The target is a DUF4377 domain-containing protein from Bacteroidota.

Target sequence: MKNVLFLIIFFLITNFSAQKPVLHDLKDPKMHAGCYIHGKNNPVANLSEDEGALFNLNGKDEIFPSIKGTKEYPEAFGNKTYKIYIRETKSVKDGESCIENKVYSIKIIYKKKAYLYSKKGMCGC

Starting minibinder sequence: MEKFLKIFEEYLIEAFKDEKSKEEAKKIFKKIKKGIKKDEDIREKFWNFIAFVSGKGKPSREEALEYMRKVVKKILKKIEENE

This is the structural model for those sequences.
């Protein structure tokens, strides 16, 4: 009885600590018109009006089709596994260029749990 | 990354052609490349340049070279501050 309970508690503890999605650097970033989210070495995302969003959430670069956003998160992307909600929390022009430096709030829904991120990024004109 | 580093180097060499030899420009690029690996602010400025030359409404060549000169100045200042 005690050994079975210990194994159950251990199993629950290890499962409970699992699996926040990681915003990996893109392996092959695309430089199209749109917005980018900064990563460690490469961008972690490219957001395109026409082509969806490029992210690497599981070790592979993947395009997530546009989906309907919300009032708080106007931009949204998703597939069967992930929903990615994005809004700007700051936007500052980069001098006289048309580039705007951004701070994004990112909400990822994965396996019915929400995960929050704050990342710097930028948009071109 | 290598494709975009090559684009950055090519613009740097041209942007400083009247002031620096190709060898001097390549030396500056090697410093910047090390900075990109080490410093998030330098890396962000690098990607800002790449985005500027890749954006919708694409700048003229001269506008891109002027932006390169500004970006390199900011990056070198940050490298100096780190030393």
């Amino acid at each position: 009885m005690k050994n079975v309970l210990f194994l159950i508690i251990f199993f629950l503890i290890t499962n409970f600590s699992a699996q926040k999605p990681v915003l990996h650097d893109l392996k092959d970033p695309k430089m199209h018109a749109g917005c980018y989210i900064h990563g460690k070495n490469n961008p972690v995302a490219n957001l395109s009006e026409d082509e969806g969003a490029l992210f690497n959430l599981n070790g592979k670069d993947e395009i997530f089709p546009s989906i309907k956003g919300t009032k708080e998160y106007p931009e949204a992307f998703g597939n069967k596994t992930y929903k990615i909600y994005i809004r700007e929390t700051k936007s500052v022009k980069d001098g006289e260029s048309c580039i705007e430096n951004k701070v994004y709030s990112i909400k990822i829904i994965y396996k019915k749990k929400a995960y929050l991120y704050s990342k710097k990024g930028m948009c071109g004109c | 990354m290598e494709k975009f580093l090559k684009i950055f180097e090519e613009y740097l060499i041209e942007a400083f052609k009247d002031e620096k030899s190709k060898e001097e420009a390549k030396k500056i690029f090697k410093k910047i490349k090390k900075g990109i690996k080490k410093d998030e602010d330098i890396r962000e400025k690098f990607w800002n340049f790449i985005a500027f030359v890749s954006g919708k409404g694409k700048p003229s060549r001269e506008e891109a070279l002027e932006y390169m000169r500004k970006v390199v100045k900011k990056i070198l200042k940050k490298i100096e501050e780190n030393e």

All structures and outcomes here are computed predictions, not measurements, and real binding may differ.

The first mutant puts M1->S and K56->M into loops of the binder. The starting design has no reliable placement on the target, so the old contacts are unknown. With these substitutions, predicted binding is essentially unaffected. S1 grazes target N42 and M56 rests on target A33, probably too little contact to anchor the binder. The starting design remains the current lead.

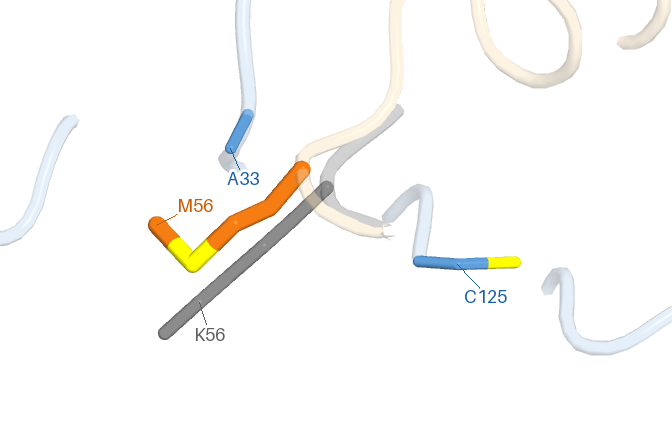
K56->M near target A33 and C125, with the old side chain gray, the new one orange and target residues blue. In every panel, a dashed line is a polar contact in that particular model; the description keeps to bonds found in a majority of the models.

F4->W in helix 1 comes with N48->R and F52->Y in helix 3, again with no known contacts for the old residues. Against the target, this mutant is predicted to perform better than the current lead, and replaces it. W4 hydrogen-bonds to the backbone of target P29 and lies against target M31 and H32. R48 forms a salt bridge with target D94, hydrogen-bonds to target N101 and leans on target I99 and M122, while Y52 meets target I99 and C125. The indole NH and the positive charge plausibly help fix the orientation, though no substitution can be credited alone.

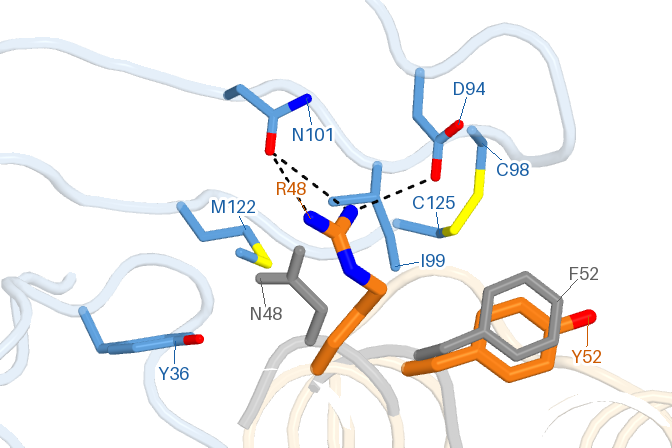
N48->R and F52->Y with target D94, I99, N101, M122 and C125.

The next mutant combines K45->R, Y52->F and S54->V in helix 3 with G55->S in the following loop. K45 has no steady partner, Y52 touches target I99 and C125, S54 touches target M31 and H32, and G55 grazes target M31. With these substitutions present, the binder's hold is expected to tighten, and the mutant becomes the current lead. F52 covers target S97, C98 and I99, V54 keeps the serine's partners, S55 hydrogen-bonds to the backbone of target C125, and R45 stays free. Binder E40, R43 and A51 gain target K120, K40 and M122 respectively. Binder K3 leaves both a salt bridge with target D28 and the like charge of target K30, and W47 leaves target Y36. The gain may reflect better seating of helix 3 as a whole.

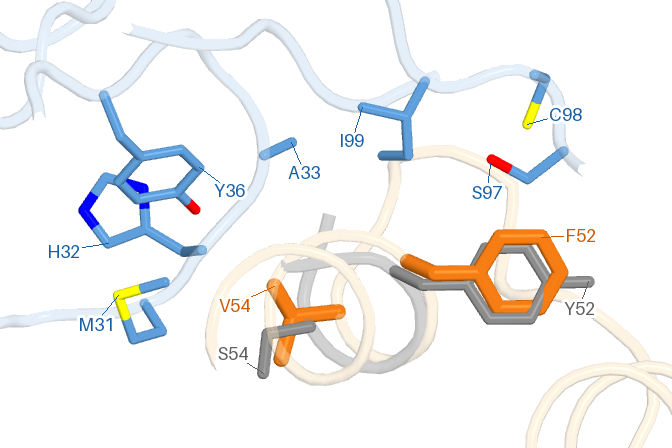
Y52->F and S54->V with target M31, H32, S97, C98 and I99.

S55->D replaces the loop serine bonded to target C125, and K70->Q replaces a helix 4 lysine that brushes target E96. Compared with the current lead, predicted binding is judged far worse. The binder no longer has a dependable position. One possible cause is that aspartate cannot donate a hydrogen bond as the serine hydroxyl can, but K70->Q may also contribute.

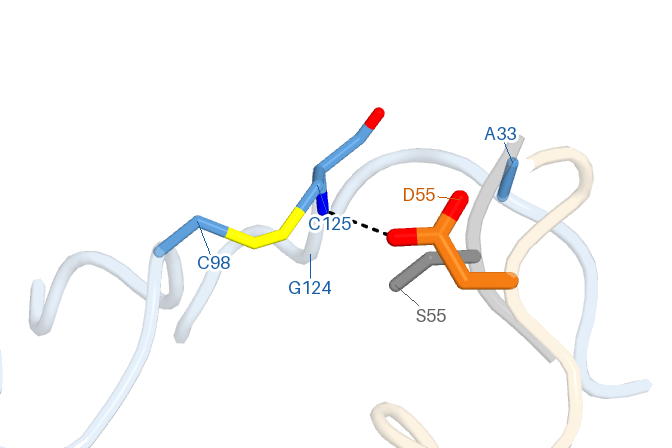
S55->D with target A33, C98, G124 and C125.

M1->S, E40->P, R48->M and K56->R come together. Binder M1 and K56 touch target N41 and A33, while E40 and R48 in helix 3 form salt bridges with target K120 and D94. For this binder, the set is predicted to hinder binding. M48 still lies against target D94, I99 and M122, but P40 has no steady partner and S1 only skims target N42. Binder V54 and Y67 lose target H32 and E96. R56 pairs with target D50, which apparently does not make up for the lost salt bridges.

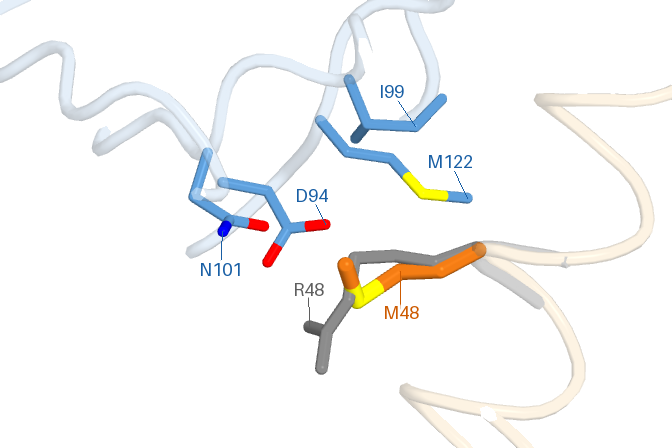
R48->M with target D94, I99, N101 and M122.

Another mutant carries R43->H, R48->Y, F52->M and K70->R. R43 hydrogen-bonds to the backbone of target K40, R48 pairs with target D94, F52 covers target S97 to I99, and K70 just reaches target E96. Under these substitutions, the modelled interface becomes much weaker. No trustworthy placement emerges, perhaps because both arginines' polar contacts are disturbed at once.

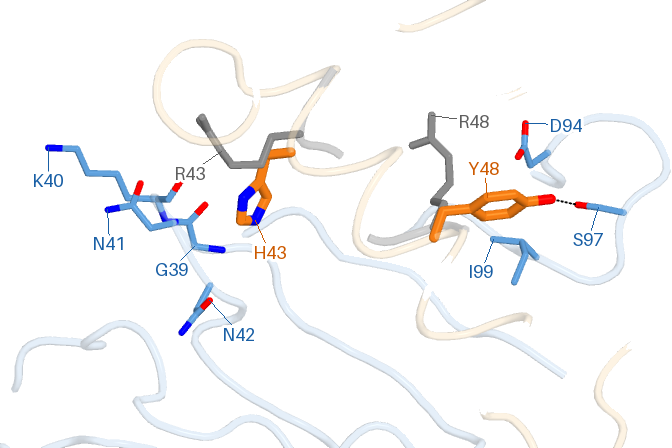
R48->Y and R43->H with target K40, N41, D94 and I99.

R48->K, F52->V and K56->E alter the residues that meet target D94, the target S97 to I99 stretch and target A33, respectively. As for predicted binding, it is about unchanged, and the current lead stays. K48 keeps the salt bridge and hydrogen-bonds to target N101, V52 retains target I99, and E56 still touches target A33. This suggests that either long cation serves at binder position 48, and that position 56 need not be positive.

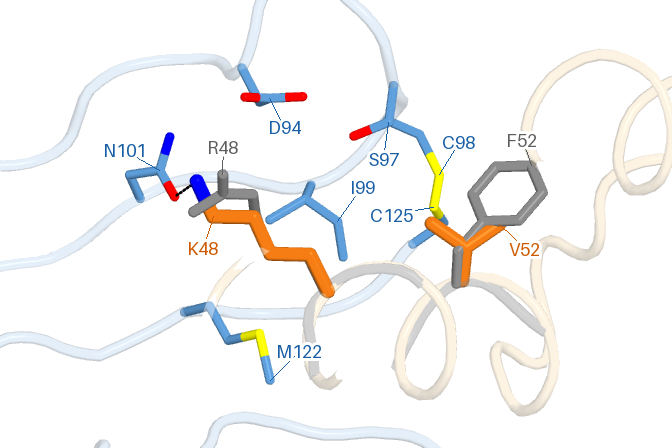
R48->K and F52->V with target D94, C98, I99, N101 and M122.

W4->F, W47->F and V54->K all change residues lying against target M31. W4 and W47 also hydrogen-bond to the target backbone, at P29 and N41. This mutant is predicted to perform far worse than the current lead, and its position is uncertain. Phenylalanine lacks the indole NH and lysine brings charge to a nonpolar contact, either of which could be responsible.

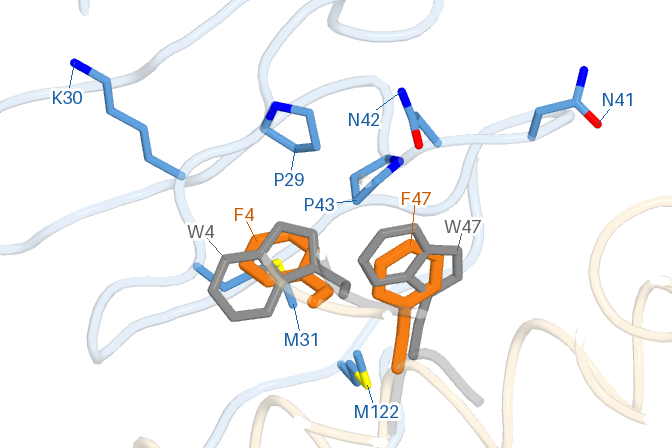
W47->F and W4->F with target P29, M31, N41, N42 and P43.

E40->Q, R48->Y, F52->Y and V54->P run along helix 3. E40 and R48 pair with target K120 and D94, F52 covers target S97 to I99, and V54 touches target M31 and H32. With this set in place, the binder's hold is expected to loosen. The binder shifts: Y48 hydrogen-bonds to target N101, Y52 reaches target C125 and R45 takes over target D94, but Q40 and P54 have no steady partners. Binder S55 and K56 let go of target C125 and A33, possibly because proline distorts the end of the helix.

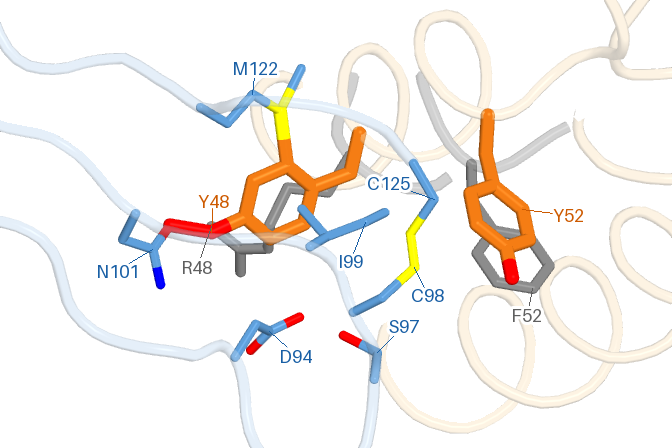
R48->Y and F52->Y with target D94, C98, I99, N101 and C125.

R43->F, I50->V and V54->A also lie in helix 3, where R43 engages target K40 and N41, and both I50 and V54 touch target M31. Set against the current lead, the mutant's computed binding is far worse. It finds no convincing placement. Losing arginine's polar group while trimming the nonpolar cover over target M31 is a plausible cause.

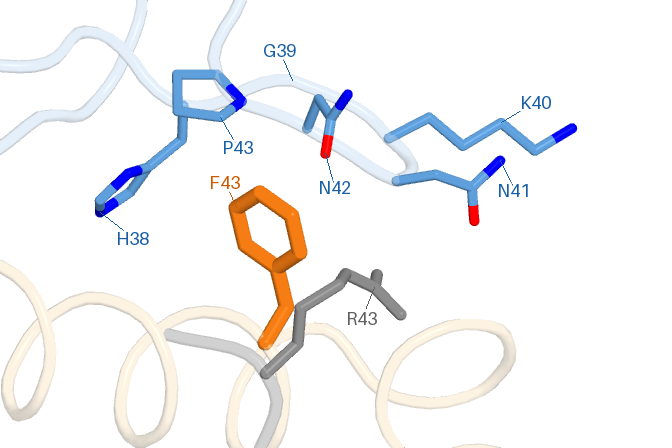
R43->F with target H38, K40, N41 and N42.

I50->M, K56->R and K74->V change the helix 3 contact with target M31, the loop contact with target A33 and the helix 4 salt bridge with target E96. Together they are predicted to hinder binding severely. M50 hardly reaches target M31, V74 has no steady partner, and binder E40 and V54 lose target K120 and H32. R56 again pairs with target D50, and again the losses seem to outweigh it.

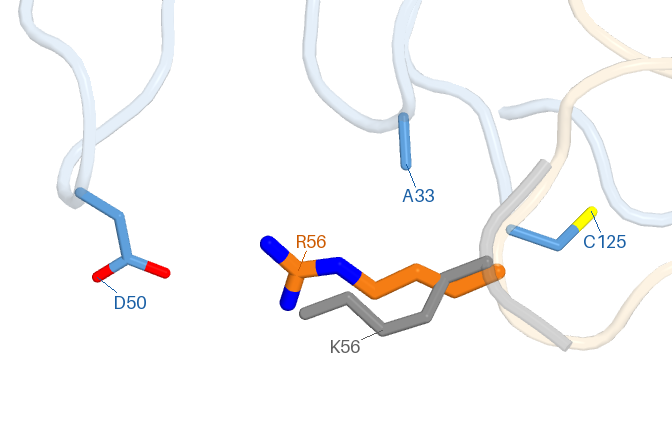
K56->R with target A33, D50 and C125.

W4->F, R48->N and V54->A are joined by A64->I in helix 4. W4 bonds to target P29, R48 pairs with target D94, V54 touches target M31 and H32, and A64 has no steady target contact. Under these substitutions, the predicted interface becomes weaker. F4 stays in contact without the hydrogen bond, N48 bonds to target N101 without the salt bridge, A54 keeps its partners, and I64 has none. Binder W47 and I50 leave target M31, and S55 loses its hydrogen bond. New contacts, including binder K3 with target D28, apparently fail to compensate.

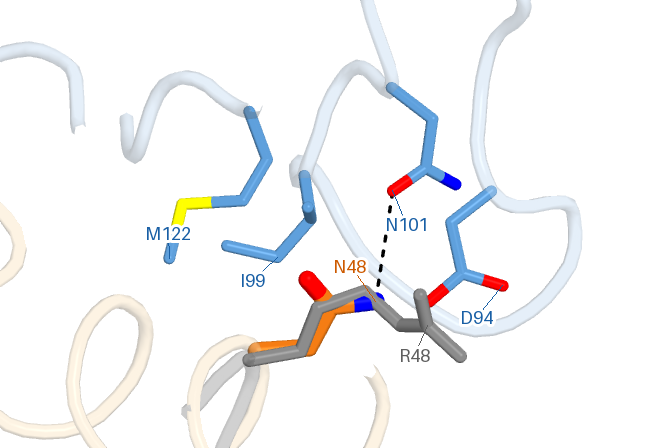
R48->N with target D94, I99, N101 and M122.

K37->L in helix 2 is paired with A64->I in helix 4. Neither old residue touches the target steadily. On this pairing, predicted binding improves greatly, and the mutant becomes the current lead. The new residues also lack steady target contacts, while binder V54 and K56 ease off target H32 and A33, and S55 loses its hydrogen bond. The contacts do not explain the gain. Better packing within the binder is one possibility.

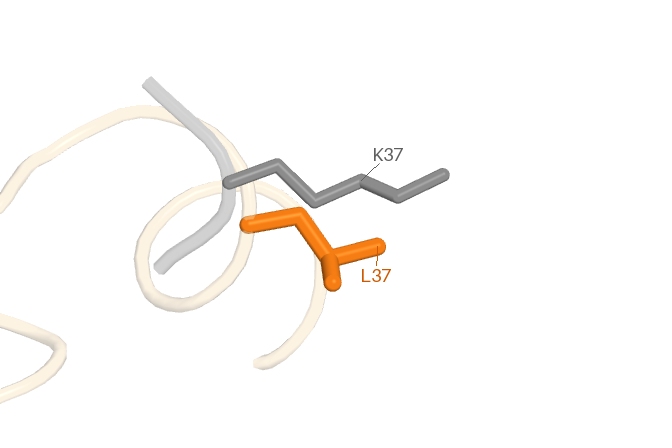
K37->L, with no target residue near enough to be drawn.

F52->L, K56->F and K74->N follow. F52 rests on target C98 and I99, K56 skims target A33 and C125, and K74 pairs with target E96. Against the target, the mutant is predicted to do far worse than the current lead. L52 keeps only target I99, F56 has no steady partner, and N74 merely brushes target E96. Binder S55 and K58 gain hydrogen bonds to the backbone of target C125, but E40 loses target K120. Since a mutant with valine at position 52 holds its ground, the lost salt bridges seem a likelier cause than the lost ring.

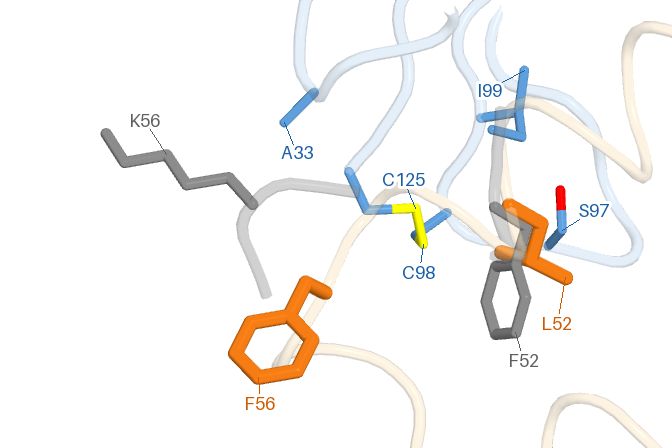
F52->L and K56->F with target A33, C98, I99 and C125.

M1->R is combined with E44->I, I50->D and A51->V in helix 3. M1 touches target N41, E44 meets target H38 and pairs with target K120, I50 touches target M31, and A51 sits against target Y36 and M122. Given these substitutions, the binder's hold is expected to loosen sharply. No reliable arrangement remains. A lost salt bridge, a charge beside target M31 and crowding at binder position 51 are all candidate causes.

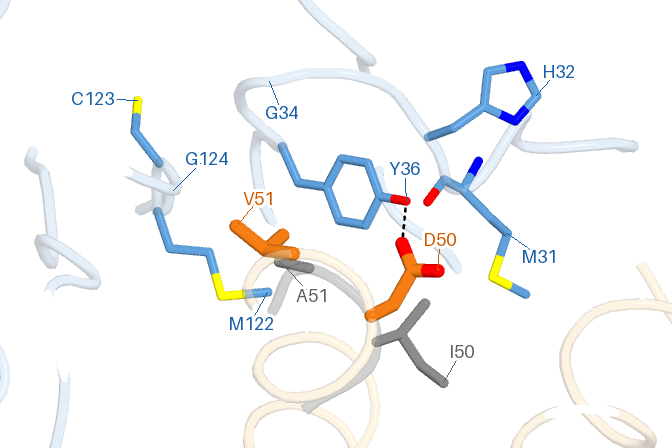
A51->V and I50->D with target M31, H32, Y36 and M122.

M1->H, W4->M and R43->Y replace the residue touching target N41 and those bonded to the backbone of target P29 and K40. Relative to the current lead, predicted binding is judged far worse. H1 makes only glancing contacts, and M4 touches target P29 and M31 without a hydrogen bond. Y43 bonds to the backbone of target G39 and N42, but binder W47 gives up target M31, N42 and its bond to N41 while gaining target Y36. Unsettling both tryptophan sites probably costs more than the tyrosine supplies.

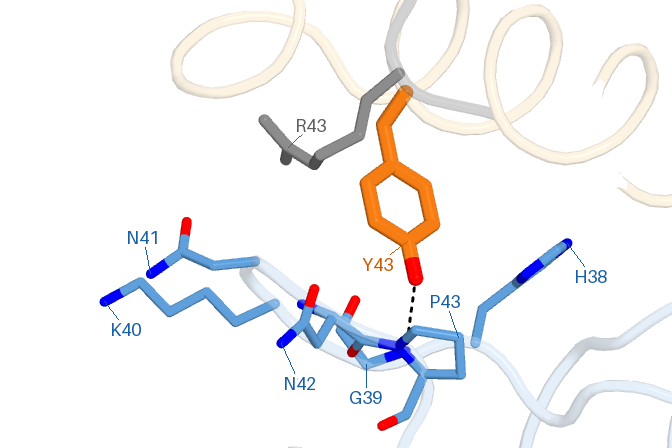
R43->Y with target H38, G39, K40, N41 and N42.

W4->K, R43->V, W47->Y and V54->S come as a set. W4, R43 and W47 bond to the backbone of target P29, K40 and N41, and V54 joins both tryptophans against target M31. For this binder, the set is predicted to hinder binding greatly. The mutant cannot be placed with confidence, likely because backbone bonding and nonpolar packing are disrupted together.

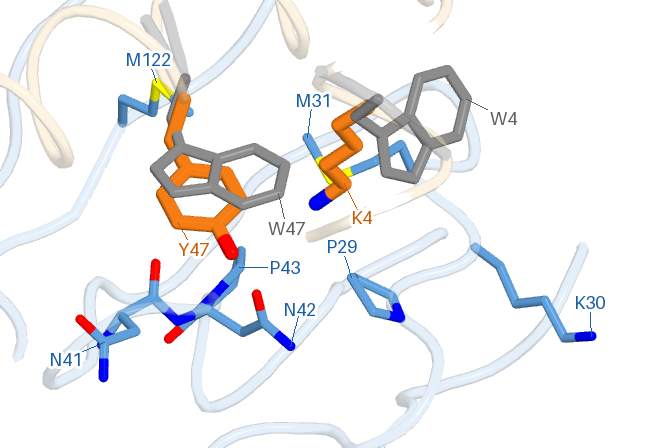
W47->Y and W4->K, laid onto the earlier design's pose, with target P29, M31, N41 and P43.

R43->Y, R48->Q and A51->G in helix 3 accompany Y67->L in helix 4. R43 bonds to target K40, R48 pairs with target D94, A51 meets target Y36 and M122, and Y67 touches target S97. Under these substitutions, the modelled interface becomes far weaker, with no dependable placement. Glutamine cannot form the salt bridge and glycine tends to destabilize helices, so both may contribute.

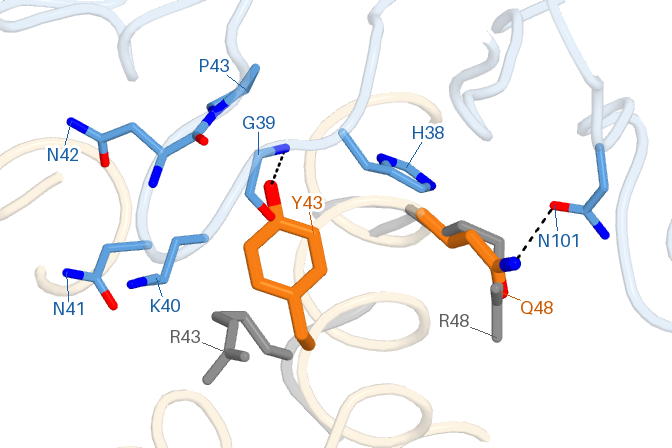
R43->Y and R48->Q with target H38, K40, N41, N42 and N101.

The best design overall is the mutant that adds K37->L and A64->I. It also carries F4->W, K45->R, N48->R, S54->V and G55->S, with position 52 back at phenylalanine. Its interface is confidently modelled, and it is predicted to bind far better than the starting design.

Final sequence: MEKWLKIFEEYLIEAFKDEKSKEEAKKIFKKIKKGILKDEDIRERFWRFIAFVVSKGKPSREEILEYMRKVVKKILKKIEENE

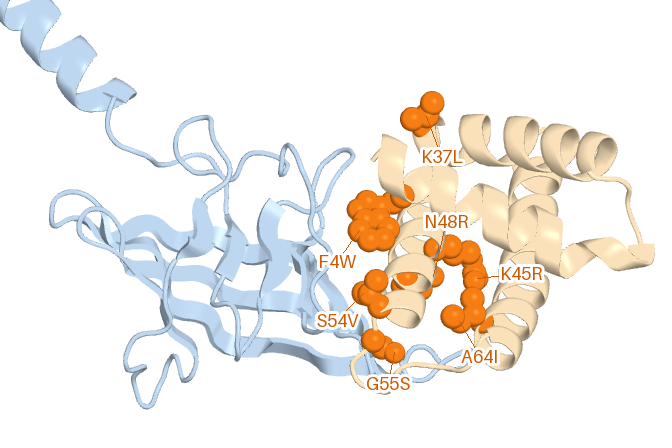
The whole final complex, with the target pale blue, the binder pale orange and side chains that differ from the start as orange spheres.

The predictions favor an interface carried by binder helix 3, with support from helices 1 and 4, although each residue's role is inferred from combined substitutions. They favor tryptophan at binder positions 4 and 47, bonding to the backbone of target P29 and N41 and surrounding target M31 together with nonpolar I50 and V54. Binder R43 suits the backbone of target K40, and small A51 fits against target Y36 and M122. Position 48 does best with arginine or lysine facing target D94, and position 52 with a nonpolar side chain on target I99. Binder E40 and E44 complement target K120, while R45 and K74 complement target E96. Off the interface, L37 and I64 are favored as a pair.

The predictions disfavor mutants that neutralize binder positions 40, 44, 48 or 74, replace R43 or either tryptophan, put charge beside target M31, or place aspartate at position 55 or proline or glycine in helix 3. A new peripheral contact, such as binder R56 with target D50, is not expected to repay the loss of established salt bridges and packing.